# Substitutions in a minibinder against a polyhydroxyalkanoic acid system protein

A phenylalanine at the end of a largely hydrophobic stretch of loop marks the site studied here, on a polyhydroxyalkanoic acid system protein from unclassified Bdellovibrionales. All structures and binding outcomes below come from computational prediction, not measurement.

Target sequence: MVQPESSSNKTMDKLINFKIAKNKKEAFLIVKKNLTPKYLSQFKIEVELEYDFQNLEINAGGKGFKLEIKFEESYVSYALDLSLIYRPFKNKIVAALIKQLAQVI

Starting 94-residue minibinder: SQEEDFEEASSALENVIKLLESKGLPDAAEKIRIKLRLAERIFEEMEEEEDEEEKEELEDRMFEVMQQIMDIIQELKDGGYDEETIEEVWKLLN

In silico complex, binder last:
Amino acid sequence: MVQPESSSNKTMDKLINFKIAKNKKEAFLIVKKNLTPKYLSQFKIEVELEYDFQNLEINAGGKGFKLEIKFEESYVSYALDLSLIYRPFKNKIVAALIKQLAQVI
Amino acid sequence: SQEEDFEEASSALENVIKLLESKGLPDAAEKIRIKLRLAERIFEEMEEEEDEEEKEELEDRMFEVMQQIMDIIQELKDGGYDEETIEEVWKLLN
Repeated sequence: MVQPESSSNKTMDKLINFKIAKNKKEAFLIVKKNLTPKYLSQFKIEVELEYDFQNLEINAGGKGFKLEIKFEESYVSYALDLSLIYRPFKNKIVAALIKQLAQVI
Repeated sequence: SQEEDFEEASSALENVIKLLESKGLPDAAEKIRIKLRLAERIFEEMEEEEDEEEKEELEDRMFEVMQQIMDIIQELKDGGYDEETIEEVWKLLN
């Protein structure tokens, strides 16, 4: 289990470091291309994606599911809020997200 | 812990079942009850399993069962059932 690091006024935890991306803008664009509604549909969760280009943030929201991703200088931070029915699977969801992103950033 | 999270999820779903029964939706309540009992059995089996790969497969199956429960709730919403009752269900799950 990855132990998160809180780095902002919001409760955000560290997700992964960059390996390929040179900076936070590049990482944001790569993840935006790969973290799509198609990818999220495998979890059978209706989600709305919002891309904040100014703050380099991606927000995914649905019934019982909120994911916030923020691009820092050399790593990605996240916040995940789950309904009670999904909370037992938090580590599984985070691991899947890490696996997906580690391949591209 | 995952055990505490699952107990809380199970308790919330029991309350959803009771709500649906009180609202005259015993078929939906029974469908959810069947899935909840299955998830409970899978969770018990997962906690006793020592093989890491088998534990992961059981967790995947349990996740699918929880998604099936969400599908049942979504079907009620899509079928045009009372929106107030659906919102009460969501309140119990949050």

Binder helix 1 lies against target L84, I85, R87 and P88, while helix 3 meets target F43, K44, I85, Y86, F89 and K92. Helix 4 reaches target K63 and the backbone of L84. Each variant substitutes binder residues in the baseline, the best design so far.

1. The first variant combines F63H, Q67E, E87Q and L93Y. Originally, F63 rests on target F43, Y86, F89 and K92, E87 pairs with target K63, and Q67 and L93 hydrogen-bond to the target backbone. What these substitutions produce is far weaker predicted binding. H63 keeps only target Y86 and F89, and the salt bridge and both hydrogen bonds disappear, losses that probably add up.

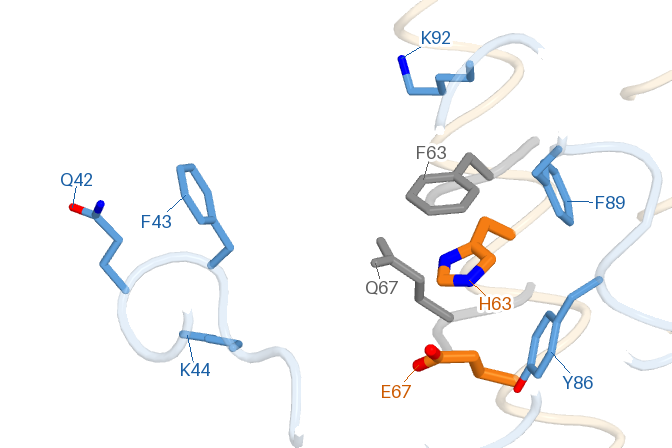
F63H and Q67E (old side chains gray, new orange) beside target F43, K44, Y86, F89 and K92 (blue). In every panel, a dashed line is a polar contact in that particular model; the text counts only contacts that most of the models share.

2. Q2F and D5R alter residues on target P88, F63L replaces the ring against target F89, and W90D the one against target K63. Once these are made, the modelled interaction is about that of the baseline. F2 gains target F89, L63 retains target Y86 and F89, and D90 has no steady partner. New packing may offset what is lost.

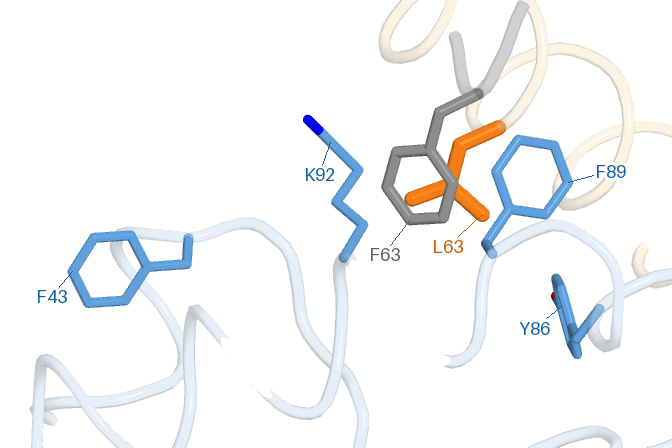
F63L beside target F43, Y86, F89 and K92.

3. Q67I, K77Q and D78K all lie in helix 3. Of the old residues, only Q67 engages the target, at K44 and the F43 backbone. Under these substitutions, predicted binding is better, and all three enter the baseline. I67 packs against target K44 and I45, Q77 grazes target K63, and binder E64 gains a salt bridge to target K44. Nonpolar packing plausibly repays the lost hydrogen bond, although Q67I is not tested alone.

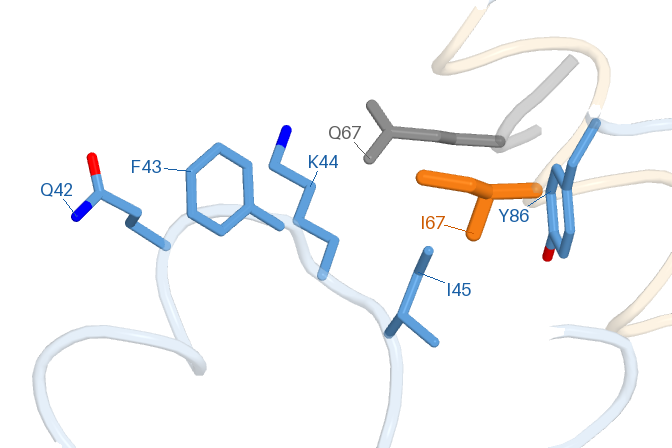
Q67I beside target F43, K44, I45 and Y86.

4. Q2T, E64Q and M66F change a hydrogen-bond partner of target P88, the partner of target K44, and a methionine on target I85 and F89. What they produce is weaker computed binding. F66 keeps both neighbours, but the hydrogen bond and salt bridge are gone. Those losses or the rigid ring could be responsible.

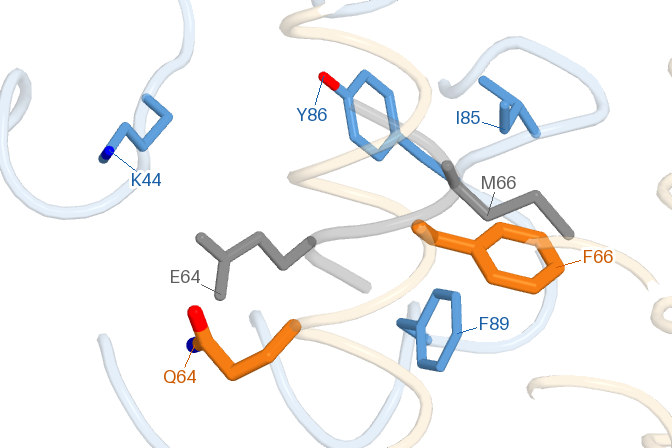
M66F and E64Q beside target K44, I85, Y86 and F89.

5. Next come Q2F, E8R, L19F and M62I. Q2, E8 and M62 touch target P88, L84 and F89 respectively, while L19 has no steady contact. With these in place, the predicted interaction is undermined. F2 and I62 both meet target F89, but R8 leaves target L84. Q2F is tolerated in variant 2, so the other changes are likelier causes.

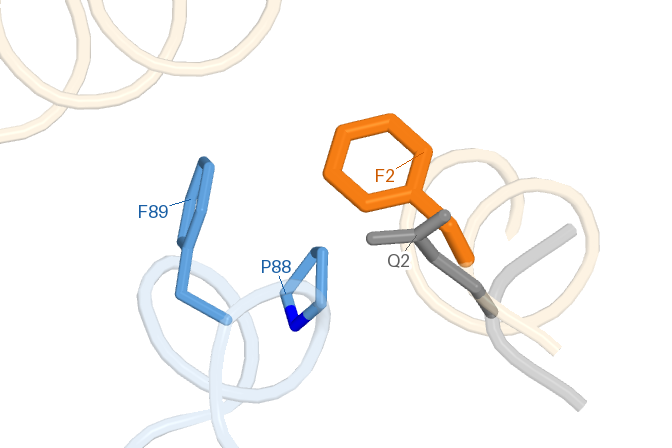
Q2F beside target P88 and F89.

6. D5V, M66F and I69S replace an aspartate on target R87 and P88 and two side chains on target I85. Under this combination, modelled binding is far worse. V5 and F66 keep their partners, but S69 loses target I85, and binder Q2 and F6 no longer pack against target P88. A small polar serine may leave the hydrophobic loop poorly covered.

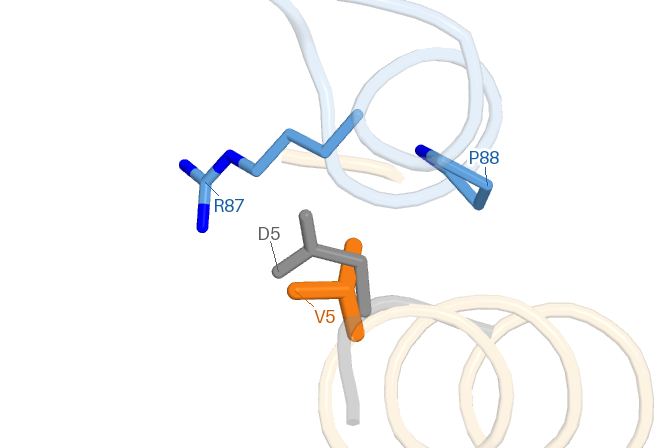
D5V beside target R87 and P88.

7. E40Q, V65I and E84D, all outside the interface, accompany W90D, which removes the ring on target K63. What results is essentially unaltered predicted binding. None of the new residues holds a target contact, suggesting that the tryptophan is dispensable.

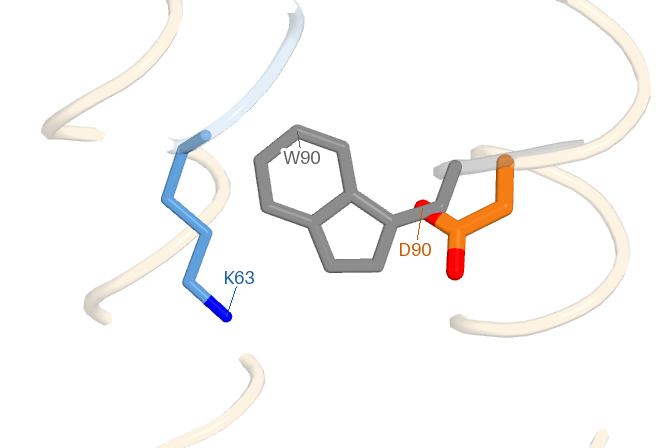
W90D beside target K63.

8. Q2F and W90D recur, by target P88 and K63, with E4R and M70Q. E4 has no steady partner, whereas M70 lies on target K63, I85 and Y86. Once these are made, the computed interaction is roughly preserved. Q70 loses target I85, but binder L93 picks it up, perhaps compensating.

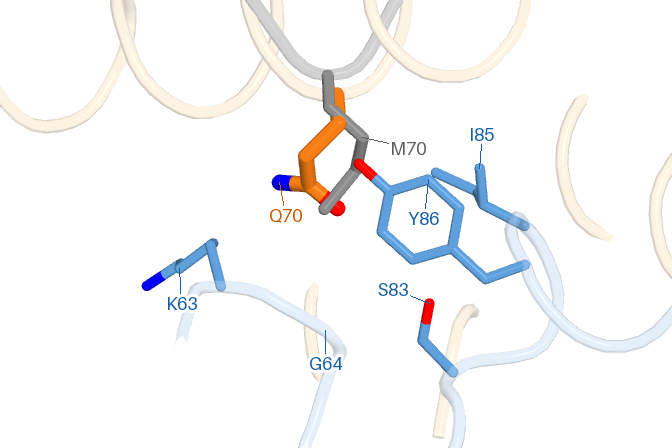
M70Q beside target K63, I85 and Y86.

9. F6W, M66L and Q74L alter the residues on target P88, on I85 and F89, and on K63, respectively. Under them, predicted binding is worse. Each keeps its partners, and only the packing of binder F63 against target K92 lapses. That also happens harmlessly in variant 8, so the contacts do not explain the decline.

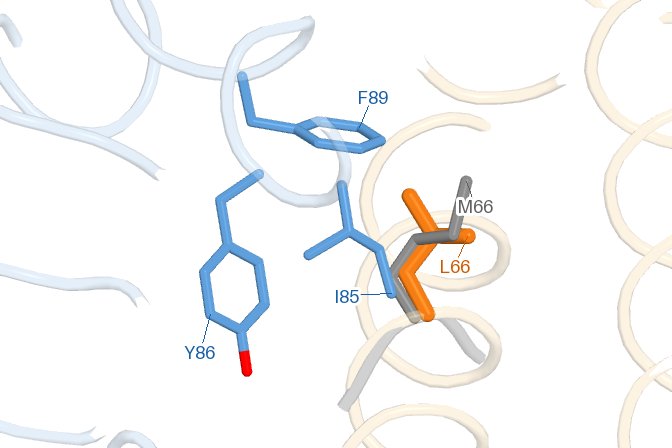
M66L beside target I85, Y86 and F89.

10. L13D, E64D, I67V and N94D follow. L13 rests on target I85, E64 and I67 engage target K44, and N94 brushes the loop around target L84. What this set produces is much the same modelled binding. D13 nearly loses target I85, but D64 keeps the salt bridge and V67 adds target Y86. The helix 3 changes conserve charge and hydrophobicity, which may explain their tolerance.

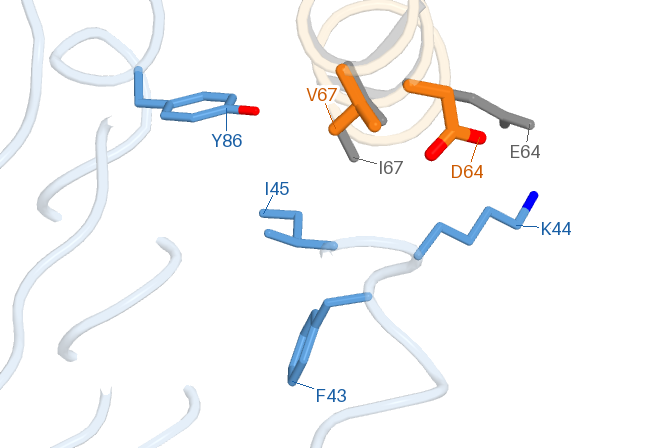
I67V and E64D beside target K44, I45 and Y86.

11. A9L, L13I and I69F surround target I85, which A9 grazes and L13 and I69 pack against. Once they are introduced, the predicted interaction is weakened. L9 presses on target L84, I85 and P88, and F69 retains its contact, but I13 loses target I85 and binder F6 loses target P88. Added bulk may shift the loop's seating.

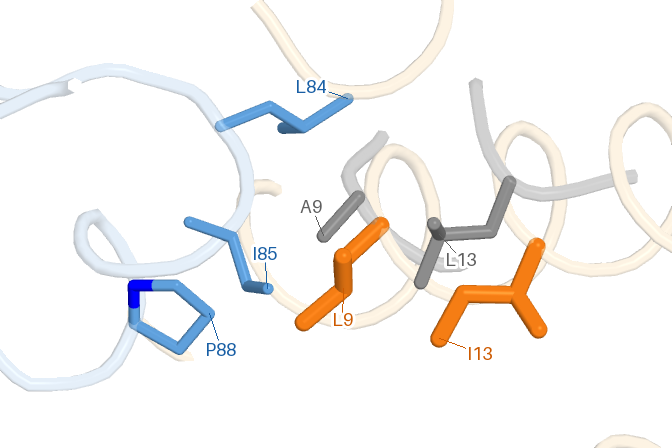
A9L and L13I beside target L84, I85 and P88.

12. This variant carries A9G, D71N, W90D and N94S. A9 and N94 skim the loop at target L84, D71 has no steady partner, and W90 lies on target K63. Under these substitutions, computed binding is better, and all four join the baseline. D90 forms a salt bridge with target K63, the other three make glancing contacts, and binder M66 and I67 gain target Y86. Glycine may give the loop room to settle. W90D brings no gain in three earlier combinations, so it is unlikely to suffice alone.

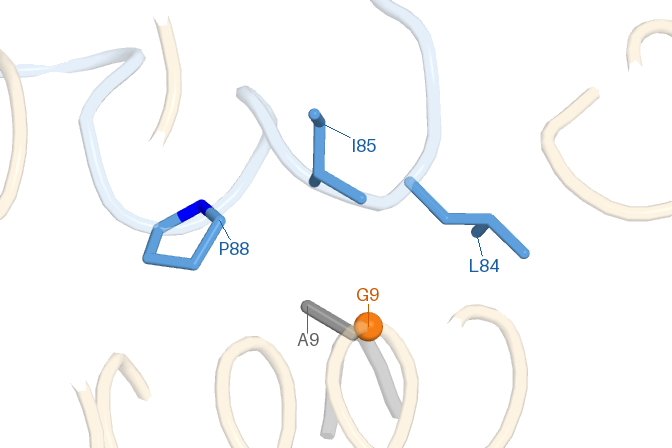
A9G beside target L84, I85 and P88.

13. F6Y and E8L change residues on target P88 and L84, and K78R changes a lysine now paired with target E46. What they yield is about the same predicted binding. Y6 and L8 touch their partners only lightly, while R78 keeps the salt bridge, suggesting that either positive side chain serves.

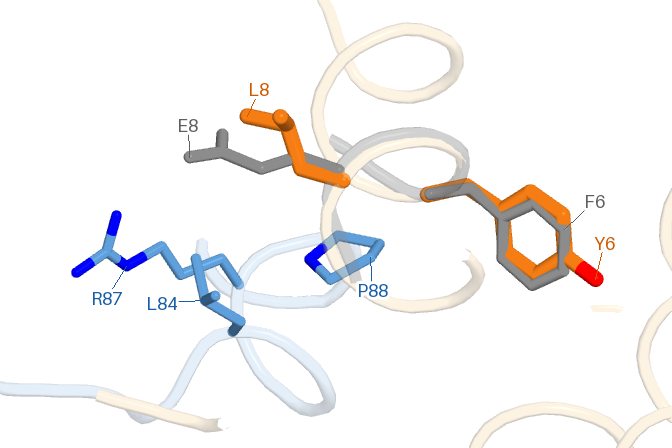
E8L and F6Y beside target L84, R87 and P88.

14. D5T, E8D, L13F and E64K affect contacts with target R87 and P88, L84, I85 and, marginally, K44. Once these are made, the modelled interaction is undermined. T5 and F13 keep their partners, D8 loosens, K64 has none, and binder M66 and I67 lose target Y86. That loss, or repulsion between binder K64 and target K44, may contribute.

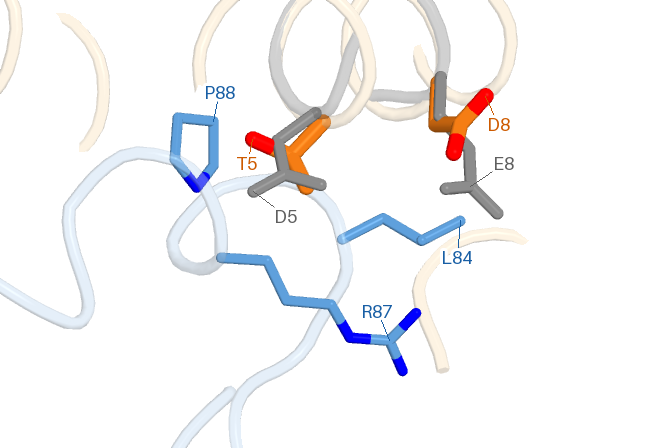
D5T and E8D beside target L84, R87 and P88.

15. A12R, F63Y and D90E come together. A12 touches target L84, F63 sits on target Y86, F89 and I93, and D90 pairs with target K63. Under this set, predicted binding is worse. R12 and E90 keep their partners, while Y63 leaves target I93 and hydrogen-bonds to the target F43 backbone. Binder Q74 and K78 both lose target E46, which may outweigh the new bond.

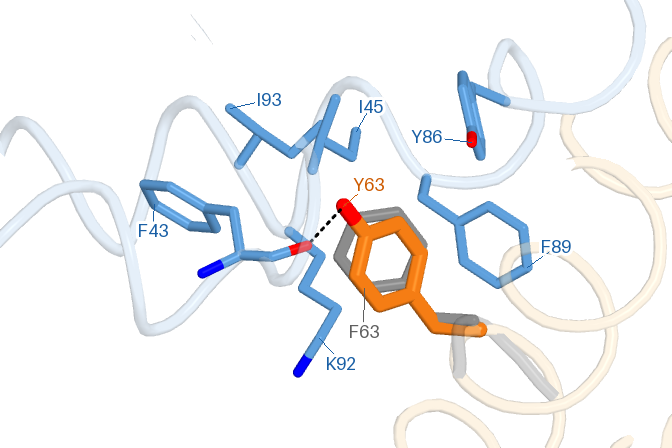
F63Y beside target F43, Y86, F89 and I93.

16. D5V, L13N, D90S and L92M replace residues contacting target R87 and P88, I85, K63 and, lightly, L84. What they produce is far weaker predicted binding. The binder cannot be placed reliably, so its new contacts are unknown. D5V also appears in variant 6 and is a plausible contributor, since valine suits helices poorly and removes a negative charge near target R87.

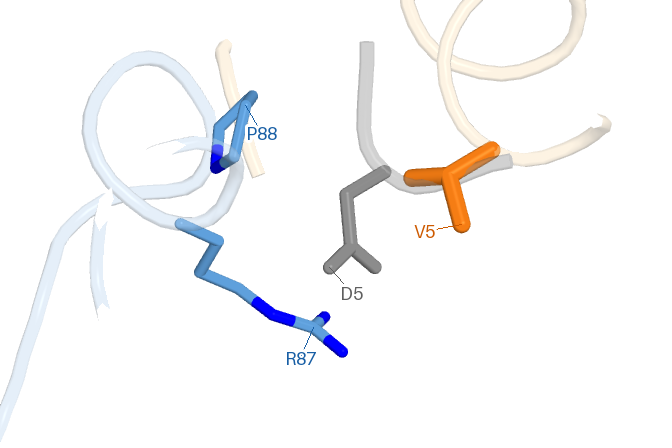
D5V, with the variant laid onto the earlier design's pose, beside target R87 and P88.

The best design is variant 12, which carries A9G, Q67I, D71N, K77Q, D78K, W90D and N94S. It is predicted to bind better than the starting design, with a confidently modelled interface.

Final sequence: SQEEDFEEGSSALENVIKLLESKGLPDAAEKIRIKLRLAERIFEEMEEEEDEEEKEELEDRMFEVMIQIMNIIQELQKGGYDEETIEEVDKLLS

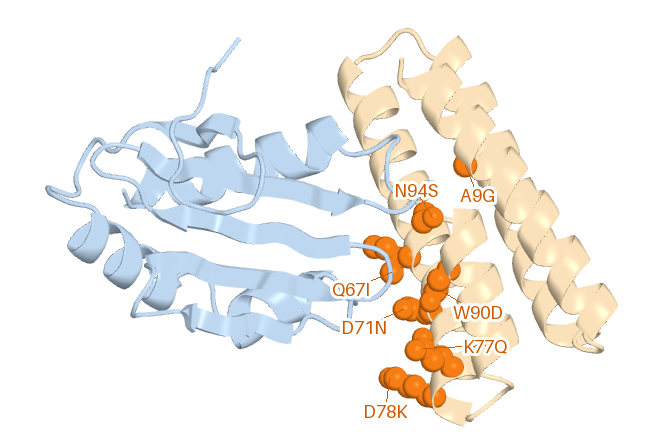
The final complex, with the target pale blue, the binder pale orange and side chains that differ from the start as orange spheres.

Because no substitution is tested alone, the preferences at each position are inferences. The predictions favor a hydrophobic helix 3 face, built from binder M62, F63, M66, I67 and M70, over target I45, I85, Y86 and F89. Position 63 accepts phenylalanine or leucine, position 67 isoleucine or valine, and position 70 tolerates glutamine. Binder M66 and I69 are best retained, since every variant replacing either fares worse. On helix 1, the predictions favor small residues at 9 and 12, near target L84, and aspartate or arginine at 5.

Around this core, the favored design places binder D60 and D90 opposite target K92 and K63, and binder Q74 and a positive residue at 78 opposite target E46. Binder Q77 hydrogen-bonds to target K63, and binder L93 keeps its backbone bond to target L84. The predictions argue against valine or threonine at binder position 5, bulk at 9 or 12, polar rings at 63, and loss of the negative charge at 64.